# Molecular recognition at the surface of a flavobacterial BLUF domain

A protein surface that mixes hydrocarbon with polar groups poses a double problem. A partner must fit closely enough to displace water from the nonpolar parts, and it must replace the hydrogen bonds of any polar group it buries. Here that surface belongs to a BLUF domain (sensors of blue light using FAD) from Flavobacteriaceae, and the partner is an 85-residue minibinder.

Target sequence: MYTLTYESTATNTVQGIEMEELLEKARFNNQRDGITGCLIYYNGGFVQLLEGDKKKIEALYVKIKEDDRHKNVTLFSDDEISKRTFPNWGMAYYPINENHATKYEFEQFRRNLSMLSDLVEPTSSTAKQFWKKIKNLISDPPL

Starting binder sequence: GVSRRYLAFAIALAKSKKVKSVRLDSEGRVFVQLKDRDEPLVMPARYFEAPESEVDKLGIDPEDYDELEVSIDGDGNIVVRKRRR

This is the structural model for those sequences.
């Protein structure tokens, strides 16, 4: 099996309905292709980890780079793996309606990601780099 | 009642080796009971998502309940307990 993680910049603020449509399509396609992982959207950026068959992951990554909902897609780690970090996980995201997320909701999201990173044992260097990127990203809240 | 989406998230958490059980309520709060401590961790589930296909396998409508508790038994089966007050 293969895993990769990348970061990117959203080209526009992704709205709540648009985010739900993105997740629905990604969930369908990933389930079909046996791809697992985690997608985080925070402060106008994406960070995603993907796990699965190498050919299918590579084909998906080409489509991800062509997607106009983000730019500056930067792969920062990949590995060959024998065990998935996220065998039963879909996606996670920060709501983007959101003129809006109160300081309280933002703090809950950060705390929840930190707790999730403690519950999910990374099975690869790439999964460790994914969590390291996420923890760095959420340690510096937008003011 | 309990949301299908949040139950899917609770099931995914329950599969962690560190987790004894996961309770969830109709307000979207998830209470994660770890094996190595008494106090549960509280997580609002609204920012997270897991595949709902595991919920379909349970044969229940989570909207019928105010609170559910999820665990994984020694054989790897999903066990759901109905909690009422």
């Amino acid at each position: 099996m293969y895993t990769l993680t990348y970061e990117s910049t959203a080209t526009n603020t992704v709205q709540g309905i648009e985010m739900e449509e993105l997740l629905e399509k990604a969930r369908f396609n990933n389930q079909r292709d046996g791809i697992t992982g985690c997608l985080i959207y925070y402060n106008g950026g994406f960070v995603q980890l993907l796990e699965g068959d190498k050919k299918k992951i590579e084909a998906l990554y080409v489509k991800i780079k062509e997607d106009d909902r983000h730019k500056n897609v930067t792969l920062f780690s990949d590995d060959e793996i024998s065990k998935r970090t996220f065998p039963n996980w879909g996606m996670a995201y920060y709501p983007i309606n959101e003129n809006h997320a109160t300081k309280y909701e933002f703090e809950q999201f950060r705390r929840n990601l930190s707790m999730l990173s403690d519950l999910v044992e990374p099975t690869s260097s790439t999964a460790k780099q994914f969590w390291k990127k996420i923890k760095n990203l959420i340690s510096d809240p937008p003011l | 009642g309990v949301s299908r989406r949040y139950l899917a998230f609770a099931i995914a958490l329950a599969k962690s080796k560190k987790v004894k059980s996961v309770r969830l309520d109709s307000e979207g709060r998830v209470f994660v009971q770890l094996k190595d401590r008494d106090e549960p961790l509280v997580m609002p589930a609204r920012y997270f998502e897991a595949p709902e296909s595991e919920v379909d396998k349970l044969g229940i409508d989570p909207e019928d309940y105010d609170e559910l508790e999820v665990s994984i038994d020694g054989d790897g089966n999903i066990v759901v307990r109905k909690r009422r007050r």

All structures and outcomes here are computed predictions, unverified by experiment. Each variant is compared with the parent sequence, meaning the best design so far, and its changes are carried forward only if it improves on that parent. The starting binder has no reliably modelled position on the target.

## L41M

Binder Leu41, in the third strand, has no assignable contacts. With L41M, the binder is predicted to bind the target just as tightly as the parent sequence. Methionine is similarly nonpolar and more flexible, but the placement of the binder remains uncertain.

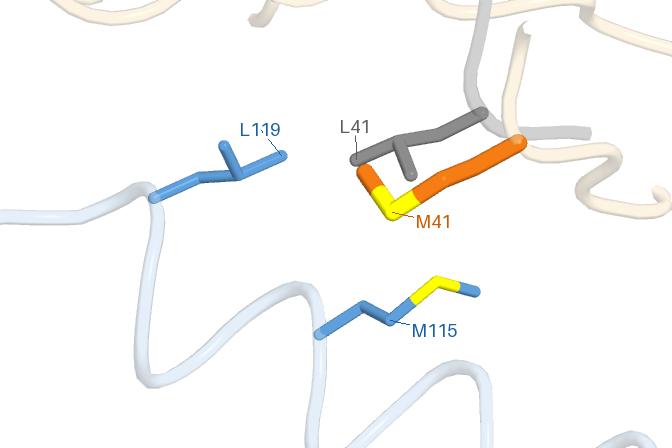
L41M is shown with target Met115 and Leu119; in the close-ups, the old side chain is gray, the new one orange and the target's residues blue. Throughout, dashed lines are the polar contacts of just the one model drawn; some don't hold up in repeat predictions, and the text doesn't count them.

## F9E and L13H

Binder Phe9 and Leu13 lie a turn apart in the first helix, with no known partners. F9E and L13H leave the predicted hold on the target looser. Two nonpolar side chains become polar, but without a dependable pose no contact can explain the loss.

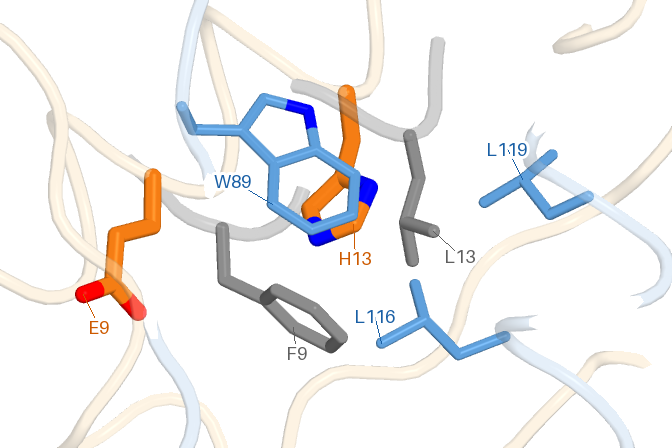
F9E and L13H are shown with target Trp89, Leu116 and Leu119.

## R46H and E49A

Neither loop residue Arg46 nor fourth-strand Glu49 of the binder can yet be located against the target. After R46H and E49A, predicted affinity is on a par with the parent sequence. Replacing these two charged side chains still yields no settled complex.

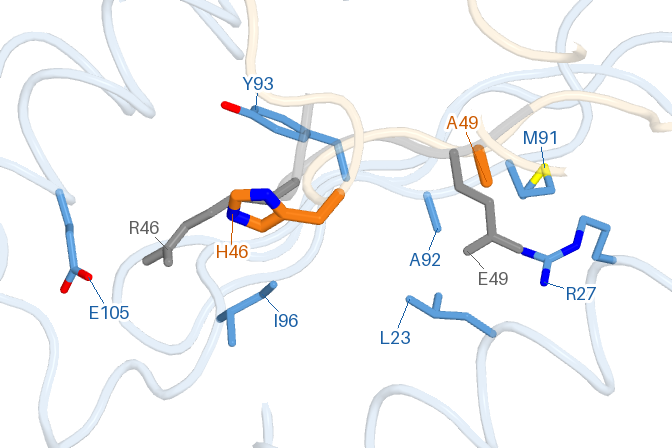
R46H and E49A are shown with target Leu23, Arg27, Met91, Tyr93 and Glu105.

## L41F

Binder Leu41, still without defined partners, now becomes aromatic. With L41F in place, modelled binding is about the same. Like methionine, the larger ring leaves the docking unresolved.

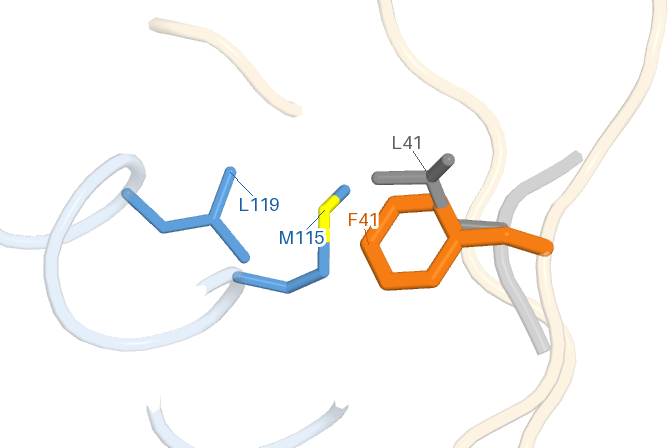
L41F is shown with target Met115 and Leu119.

## P44G

Binder Pro44, in the third strand, also has no established contacts. Relative to the parent sequence, P44G makes an equivalent predicted binder. Glycine frees the backbone and supplies an amide NH, but this alone produces no trustworthy pose.

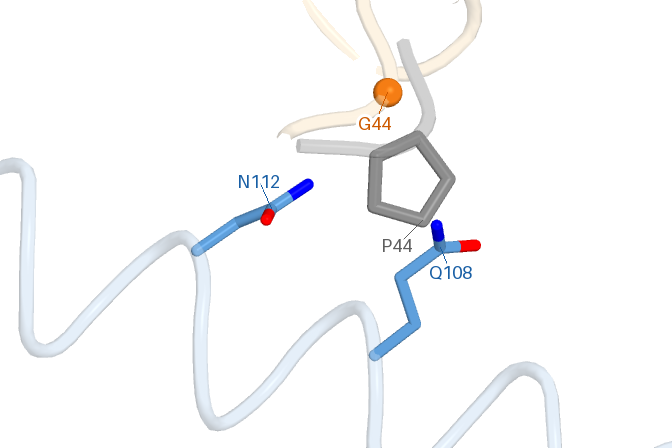
P44G is shown with target Gln108 and Asn112.

## P44N and E49Y

Binder Pro44 and Glu49, both lacking defined contacts, change together. With P44N and E49Y, the binder is predicted to bind far more tightly, and this variant becomes the parent sequence.

A defined complex now emerges. The backbone of Asn44 hydrogen bonds to target Asn112. Tyr49 lies against target Leu23 and Tyr93, hydrogen bonds to Tyr93, and pairs its backbone with that of Met91 in a target strand. The ring plausibly covers nonpolar surface that suits glutamate poorly. Earlier removals of the proline and the glutamate did not suffice, so the incoming residues or their combination probably matter, though neither can be credited separately.

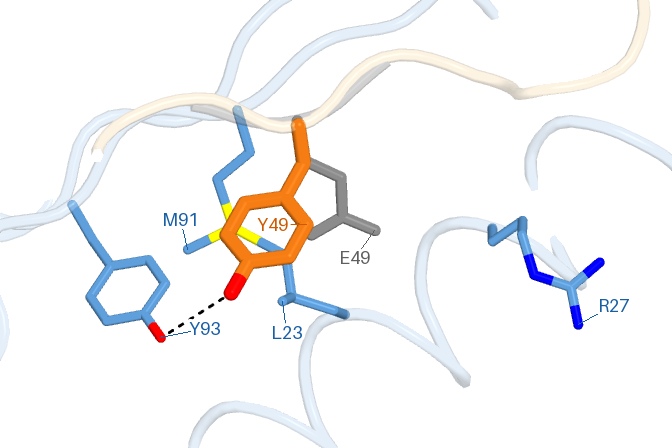
E49Y is shown with target Leu23, Arg27, Met91 and Tyr93.

## S16N and A50E

Binder Ser16, in a loop, hydrogen bonds to the backbone of target Leu119, while fourth-strand Ala50 grazes target Trp89 and Gly90. After S16N and A50E, the model shows a loss in affinity.

Asn16 touches Leu119 without the hydrogen bond, and Glu50 rests against Trp89. Binder Tyr47 and Pro51 gain contacts with target Tyr94 and Arg27, respectively. The missing bond, or the cost of stripping water from a carboxylate, may outweigh these additions.

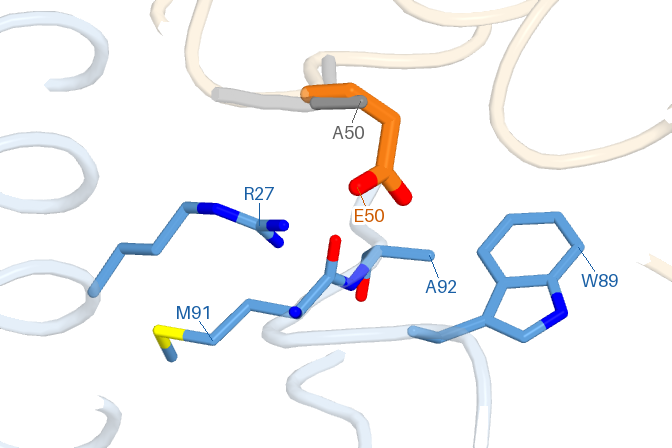
A50E is shown with target Arg27, Trp89, Met91 and Ala92, with the old binder laid onto the new pose.

## A50I and P51L

Binder Ala50 only brushes target Trp89 and Gly90, and the adjoining loop residue Pro51 sits against Asn88 and Trp89. With A50I and P51L in place, predicted binding is stronger, and both changes are carried forward.

Ile50 lightly meets target Asn88, Trp89 and Gly90. Leu51 contacts Arg27 and Trp89 and forms a main-chain hydrogen bond with Trp89, while binder Lys18 loses touch with target Glu121. Isoleucine favors an extended backbone, and leucine has the NH that proline lacks, so together they may extend the pairing along the target strand.

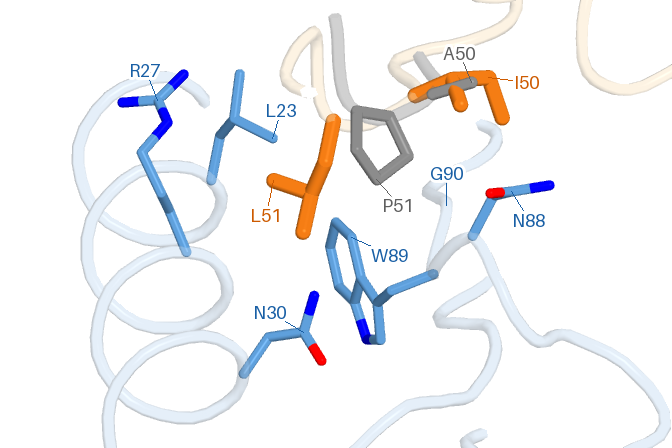
A50I and P51L are shown with target Leu23, Arg27, Asn88, Trp89 and Gly90.

## N44Q and I50L

Binder Asn44 bonds through its backbone to target Asn112, and Ile50 skims Asn88 through Gly90. Relative to the parent sequence, N44Q and I50L give an equivalent predicted binder.

Gln44 keeps the bond, as expected of a main-chain interaction, and Leu50 makes similar light contacts, adding target Arg27. Binder Tyr47 gains hydrogen bonds to target Gln108 and the Glu105 backbone without evident benefit. These conservative changes seem to be tolerated.

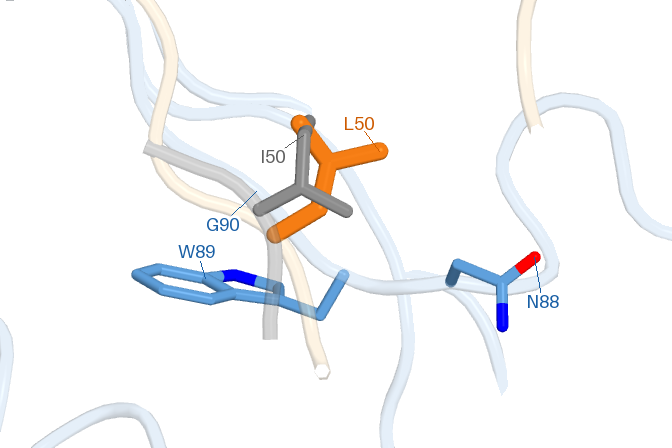
I50L is shown with target Asn88, Trp89 and Gly90.

## F9M, S16I and L51Y

Binder Phe9 just reaches target Leu116, Ser16 bonds to the Leu119 backbone, and Leu51 contacts Arg27 and pairs with Trp89. With F9M, S16I and L51Y, the binder is expected to bind less tightly.

Met9 and Ile50 settle against target Trp89, Ile16 touches Leu119, and Tyr51 spreads over Arg27, Gln31, Trp89 and Gly90. However, the hydrogen bonds at binder positions 16 and 51 disappear, as does the contact of binder Leu41 with target Met115. The added bulk apparently fails to repay these losses, although the three changes cannot be separated.

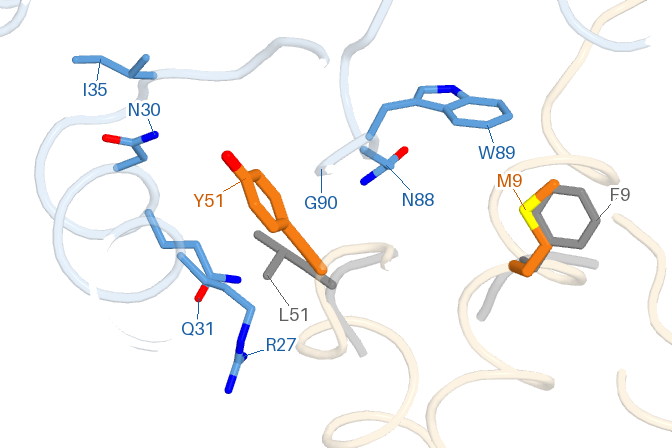
L51Y and F9M are shown with target Arg27, Gln31, Asn88, Trp89 and Gly90.

## A12F

Binder Ala12, in the first helix, makes only glancing contact with target Asn88. A12F leaves the predicted hold on the target tighter, and it joins the parent sequence.

Phe12 reaches target Phe86, Leu116 and Val120, and binder Tyr47 gains a hydrogen bond to the target Glu105 backbone. The benefit belongs to this single change, most likely because the ring covers a hydrophobic patch beyond the reach of a methyl group.

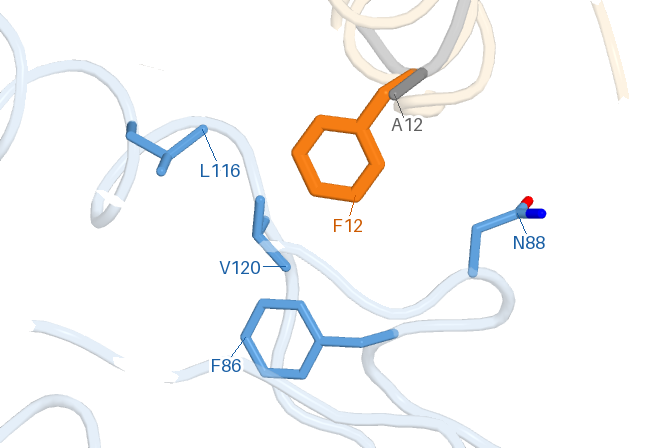
A12F is shown with target Phe86, Asn88, Leu116 and Val120.

## I60L

Binder Ile60 lies in a loop with no lasting target contact. After I60L, computed affinity matches that of the parent sequence. Leu60 is equally uninvolved. The bond from binder Tyr47 to target Glu105 lapses, which suggests that it contributes little.

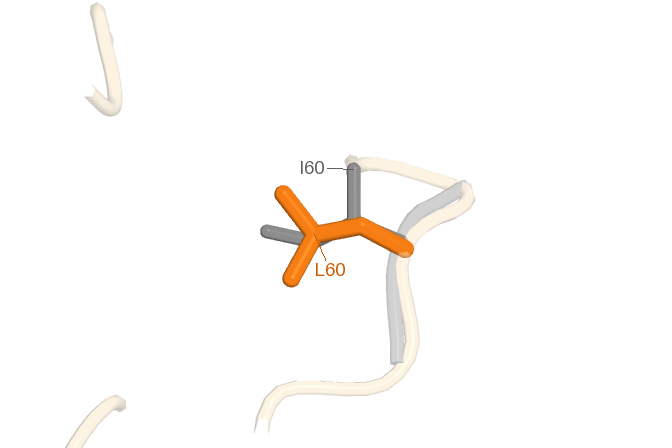
I60L is shown with no target residue close enough to be drawn.

## Y6D, L51G and L68V

Binder Tyr6 in the first helix and Leu68 in the fifth strand have no persistent target partners. Leu51 touches target Arg27, Asn30 and Trp89 and pairs with the Trp89 backbone. With Y6D, L51G and L68V in place, modelled binding is stronger, and all three are retained.

Asp6 and Val68 stay out of the interface. Gly51 keeps the pairing with Trp89 and adds a backbone hydrogen bond to target Asn88. Binder Phe12 gains target Pro87, and binder Tyr47 gains Pro95 while losing its bond to Glu105. Binder Tyr49 trades packing against Met91 and Tyr93 for Arg27. Glycine may let the main chain approach more favorably, but indirect effects of the other two changes cannot be excluded.

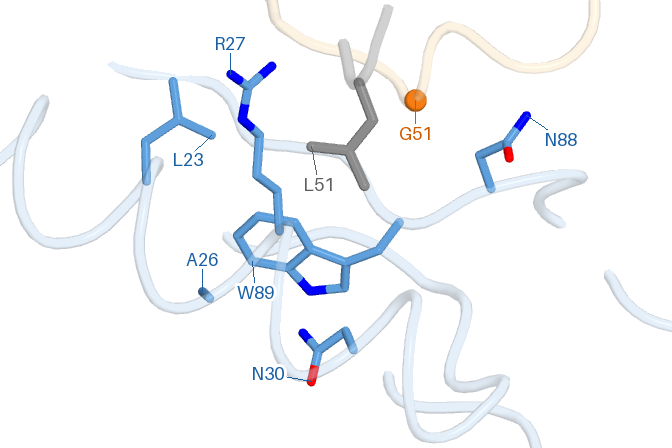
L51G is shown with target Arg27, Asn30, Asn88 and Trp89.

## I50A and S53A

Binder Ile50 now leans on target Asn88, and Ser53, in the binder's second helix, hydrogen bonds to the same residue. Relative to the parent sequence, I50A and S53A make a poorer predicted binder.

Ala50 only brushes target Trp89 and Gly90, and Ala53 only Gln31. Binder Lys15 gains contact with target Pro87 and binder Tyr49 bonds to Arg27, but binder Lys17 nears the like-charged target Lys83. Losing both side-chain contacts with Asn88 is a plausible cause, perhaps compounded by that repulsion.

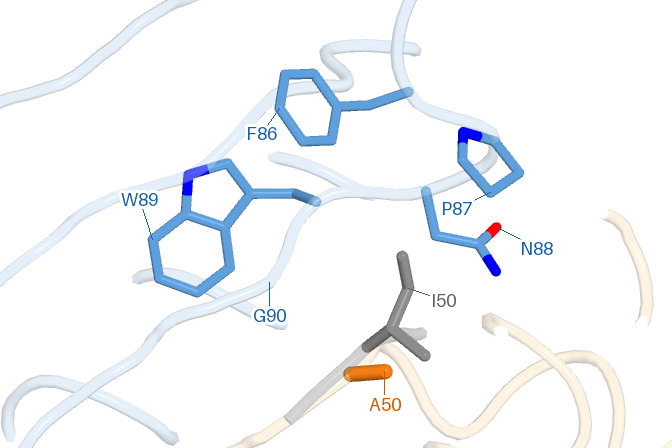
I50A is shown with target Phe86, Pro87, Asn88, Trp89 and Gly90.

## Y49W

Binder Tyr49 lies against target Leu23 and Arg27 and pairs with the Met91 backbone. With Y49W, the binder is predicted to bind less tightly.

Trp49 keeps Leu23 and the pairing, and exchanges Arg27 for Tyr93. Nearby, binder Gly51 loses its hydrogen bonds to target Asn88 and Trp89, and binder Tyr47 leaves Pro95. The larger indole probably shifts the strand enough to disturb its neighbors.

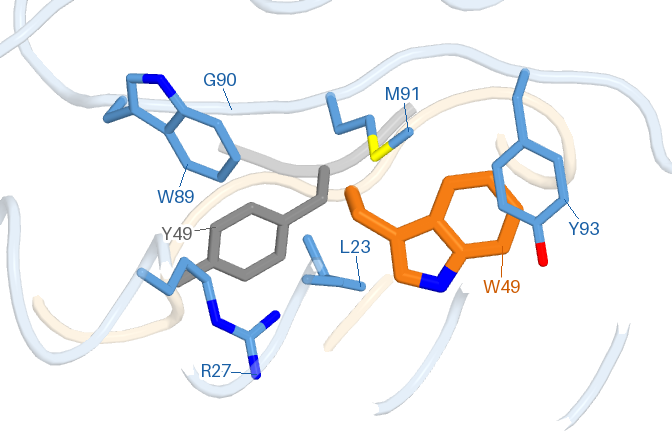
Y49W is shown with target Leu23, Arg27, Trp89, Met91 and Tyr93.

## I50Y and S53H

Binder Ile50 and Ser53 meet target Asn88 through packing and a hydrogen bond, respectively. I50Y and S53H leave the predicted hold on the target much looser.

Tyr50 covers Asn88, Trp89 and Gly90, and His53 both touches and bonds to Asn88. Yet binder Gly51 loses its bonds to Asn88 and Trp89, binder Tyr47 loses Pro95, and binder Lys17 again approaches target Lys83. The two rings may wedge the main chains apart, costing more than their contacts return.

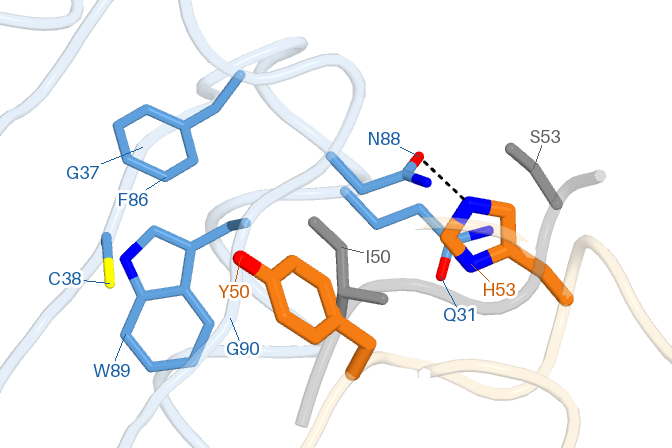
I50Y and S53H are shown with target Gln31, Phe86, Asn88, Trp89 and Gly90.

## K18N and F48Y

Binder Lys18, in a loop, hydrogen bonds to the backbone of target Asp118. Phe48, in the fourth strand, nestles among target Ala92, Asn112 and Leu116. After K18N and F48Y, the model shows a large loss in affinity.

The shorter Asn18 makes no lasting contact. Tyr48 keeps its neighbors and adds a hydrogen bond to the Asn112 backbone, but binder Gly51 no longer pairs with target Trp89. The hydroxyl may crowd a site suited to a plain phenyl ring, though the lost lysine bond could matter as much.

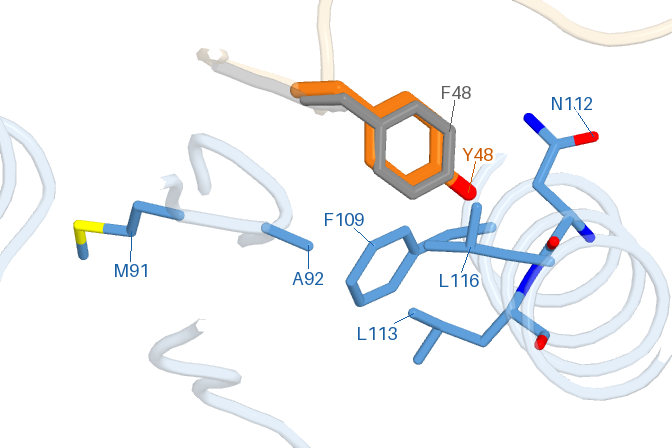
F48Y is shown with target Ala92, Phe109, Asn112, Leu113 and Leu116.

## R46I and F48T

Binder Arg46 rests on target Pro95, while Phe48 occupies the space among Ala92, Asn112 and Leu116. With R46I and F48T in place, predicted binding is far weaker.

Ile46 meets target Glu105 and Gln108, and Thr48 scarcely reaches the ring's former neighbors. Binder Tyr47 gains a bond to Glu105 but loses its packing against Gln108, while binder Phe12 and Met43 lose target Pro87 and Leu116, respectively. Threonine probably leaves a central hydrophobic site underfilled, although R46I may share the cost.

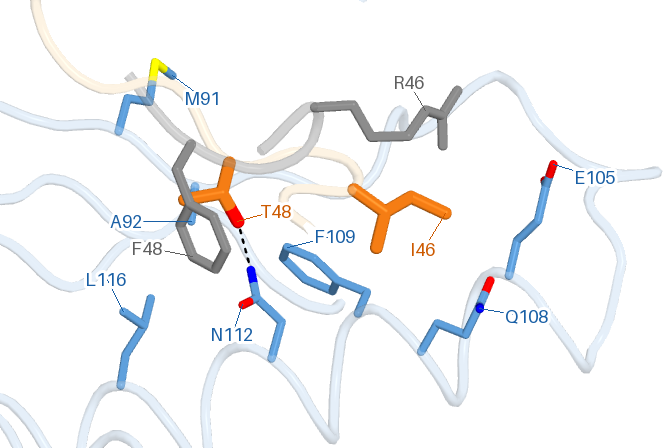
R46I and F48T are shown with target Ala92, Glu105, Gln108, Asn112 and Leu116.

## Y47F

Binder Tyr47, in a loop, pairs with the backbone of target Tyr93 and contacts Tyr94, Pro95, Gln108, Phe109 and Asn112. Relative to the parent sequence, Y47F makes an equivalent predicted binder, so tyrosine stays.

Phe47 preserves all these interactions except the one with Pro95. The ring and main chain evidently do the work, and the hydroxyl seems dispensable.

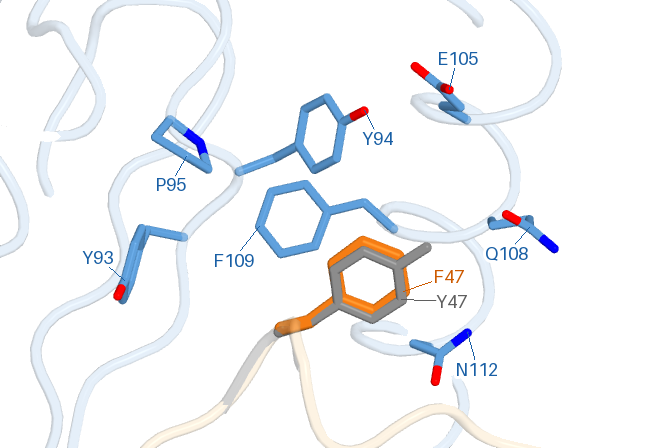
Y47F is shown with target Tyr93, Tyr94, Pro95, Gln108, Phe109 and Asn112.

## The resulting complex

The best design carries Y6D, A12F, P44N, E49Y, A50I, P51G and L68V. It has a confidently modelled interface and is predicted to bind far better than the starting sequence.

Final binder sequence: GVSRRDLAFAIFLAKSKKVKSVRLDSEGRVFVQLKDRDEPLVMNARYFYIGESEVDKLGIDPEDYDEVEVSIDGDGNIVVRKRRR

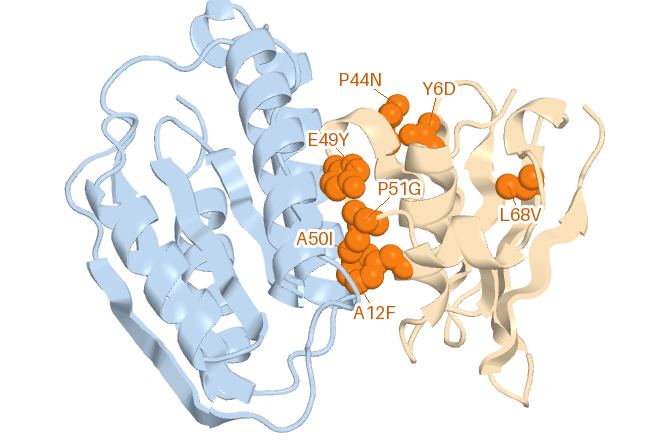
The whole final complex is shown with the target in pale blue, the binder in pale orange and the side chains that differ from the start as orange spheres.

## What this target asks of a binder

The predictions favor a binder that pairs its main chain with the target, joining binder residues 47, 49 and 51 to target Tyr93, Met91 and Trp89. Aromatic rings accompany this pairing: tyrosine or phenylalanine at 47, phenylalanine at 48 against target Ala92 and Leu116, and tyrosine at 49 against Leu23 and Arg27. Beside target Asn88, the favored combination is isoleucine at 50, glycine at 51 and serine at 53. Leucine at 50 and glutamine in place of Asn44 were tolerated together in an earlier parent.

Binder Phe12 adds hydrophobic contact with target Phe86, Pro87 and Val120, while binder Leu41 and Met43 cover the helix bearing target Met115. Hydrogen bonds from binder Arg5, Ser16, Lys18 and the backbone of residue 44 reach target Tyr93, Leu119, Asp118 and Asn112, respectively.

The predictions disfavor tryptophan at binder position 49. With less certainty, because these changes come in combinations, they also disfavor tyrosine or threonine at 48, alanine, glutamate or tyrosine at 50, tyrosine at 51, and replacement of Ser16, Lys18 or Ser53. Added bulk is predicted to help where it reaches uncovered nonpolar surface, and to hurt where it costs the backbone its hydrogen bonds.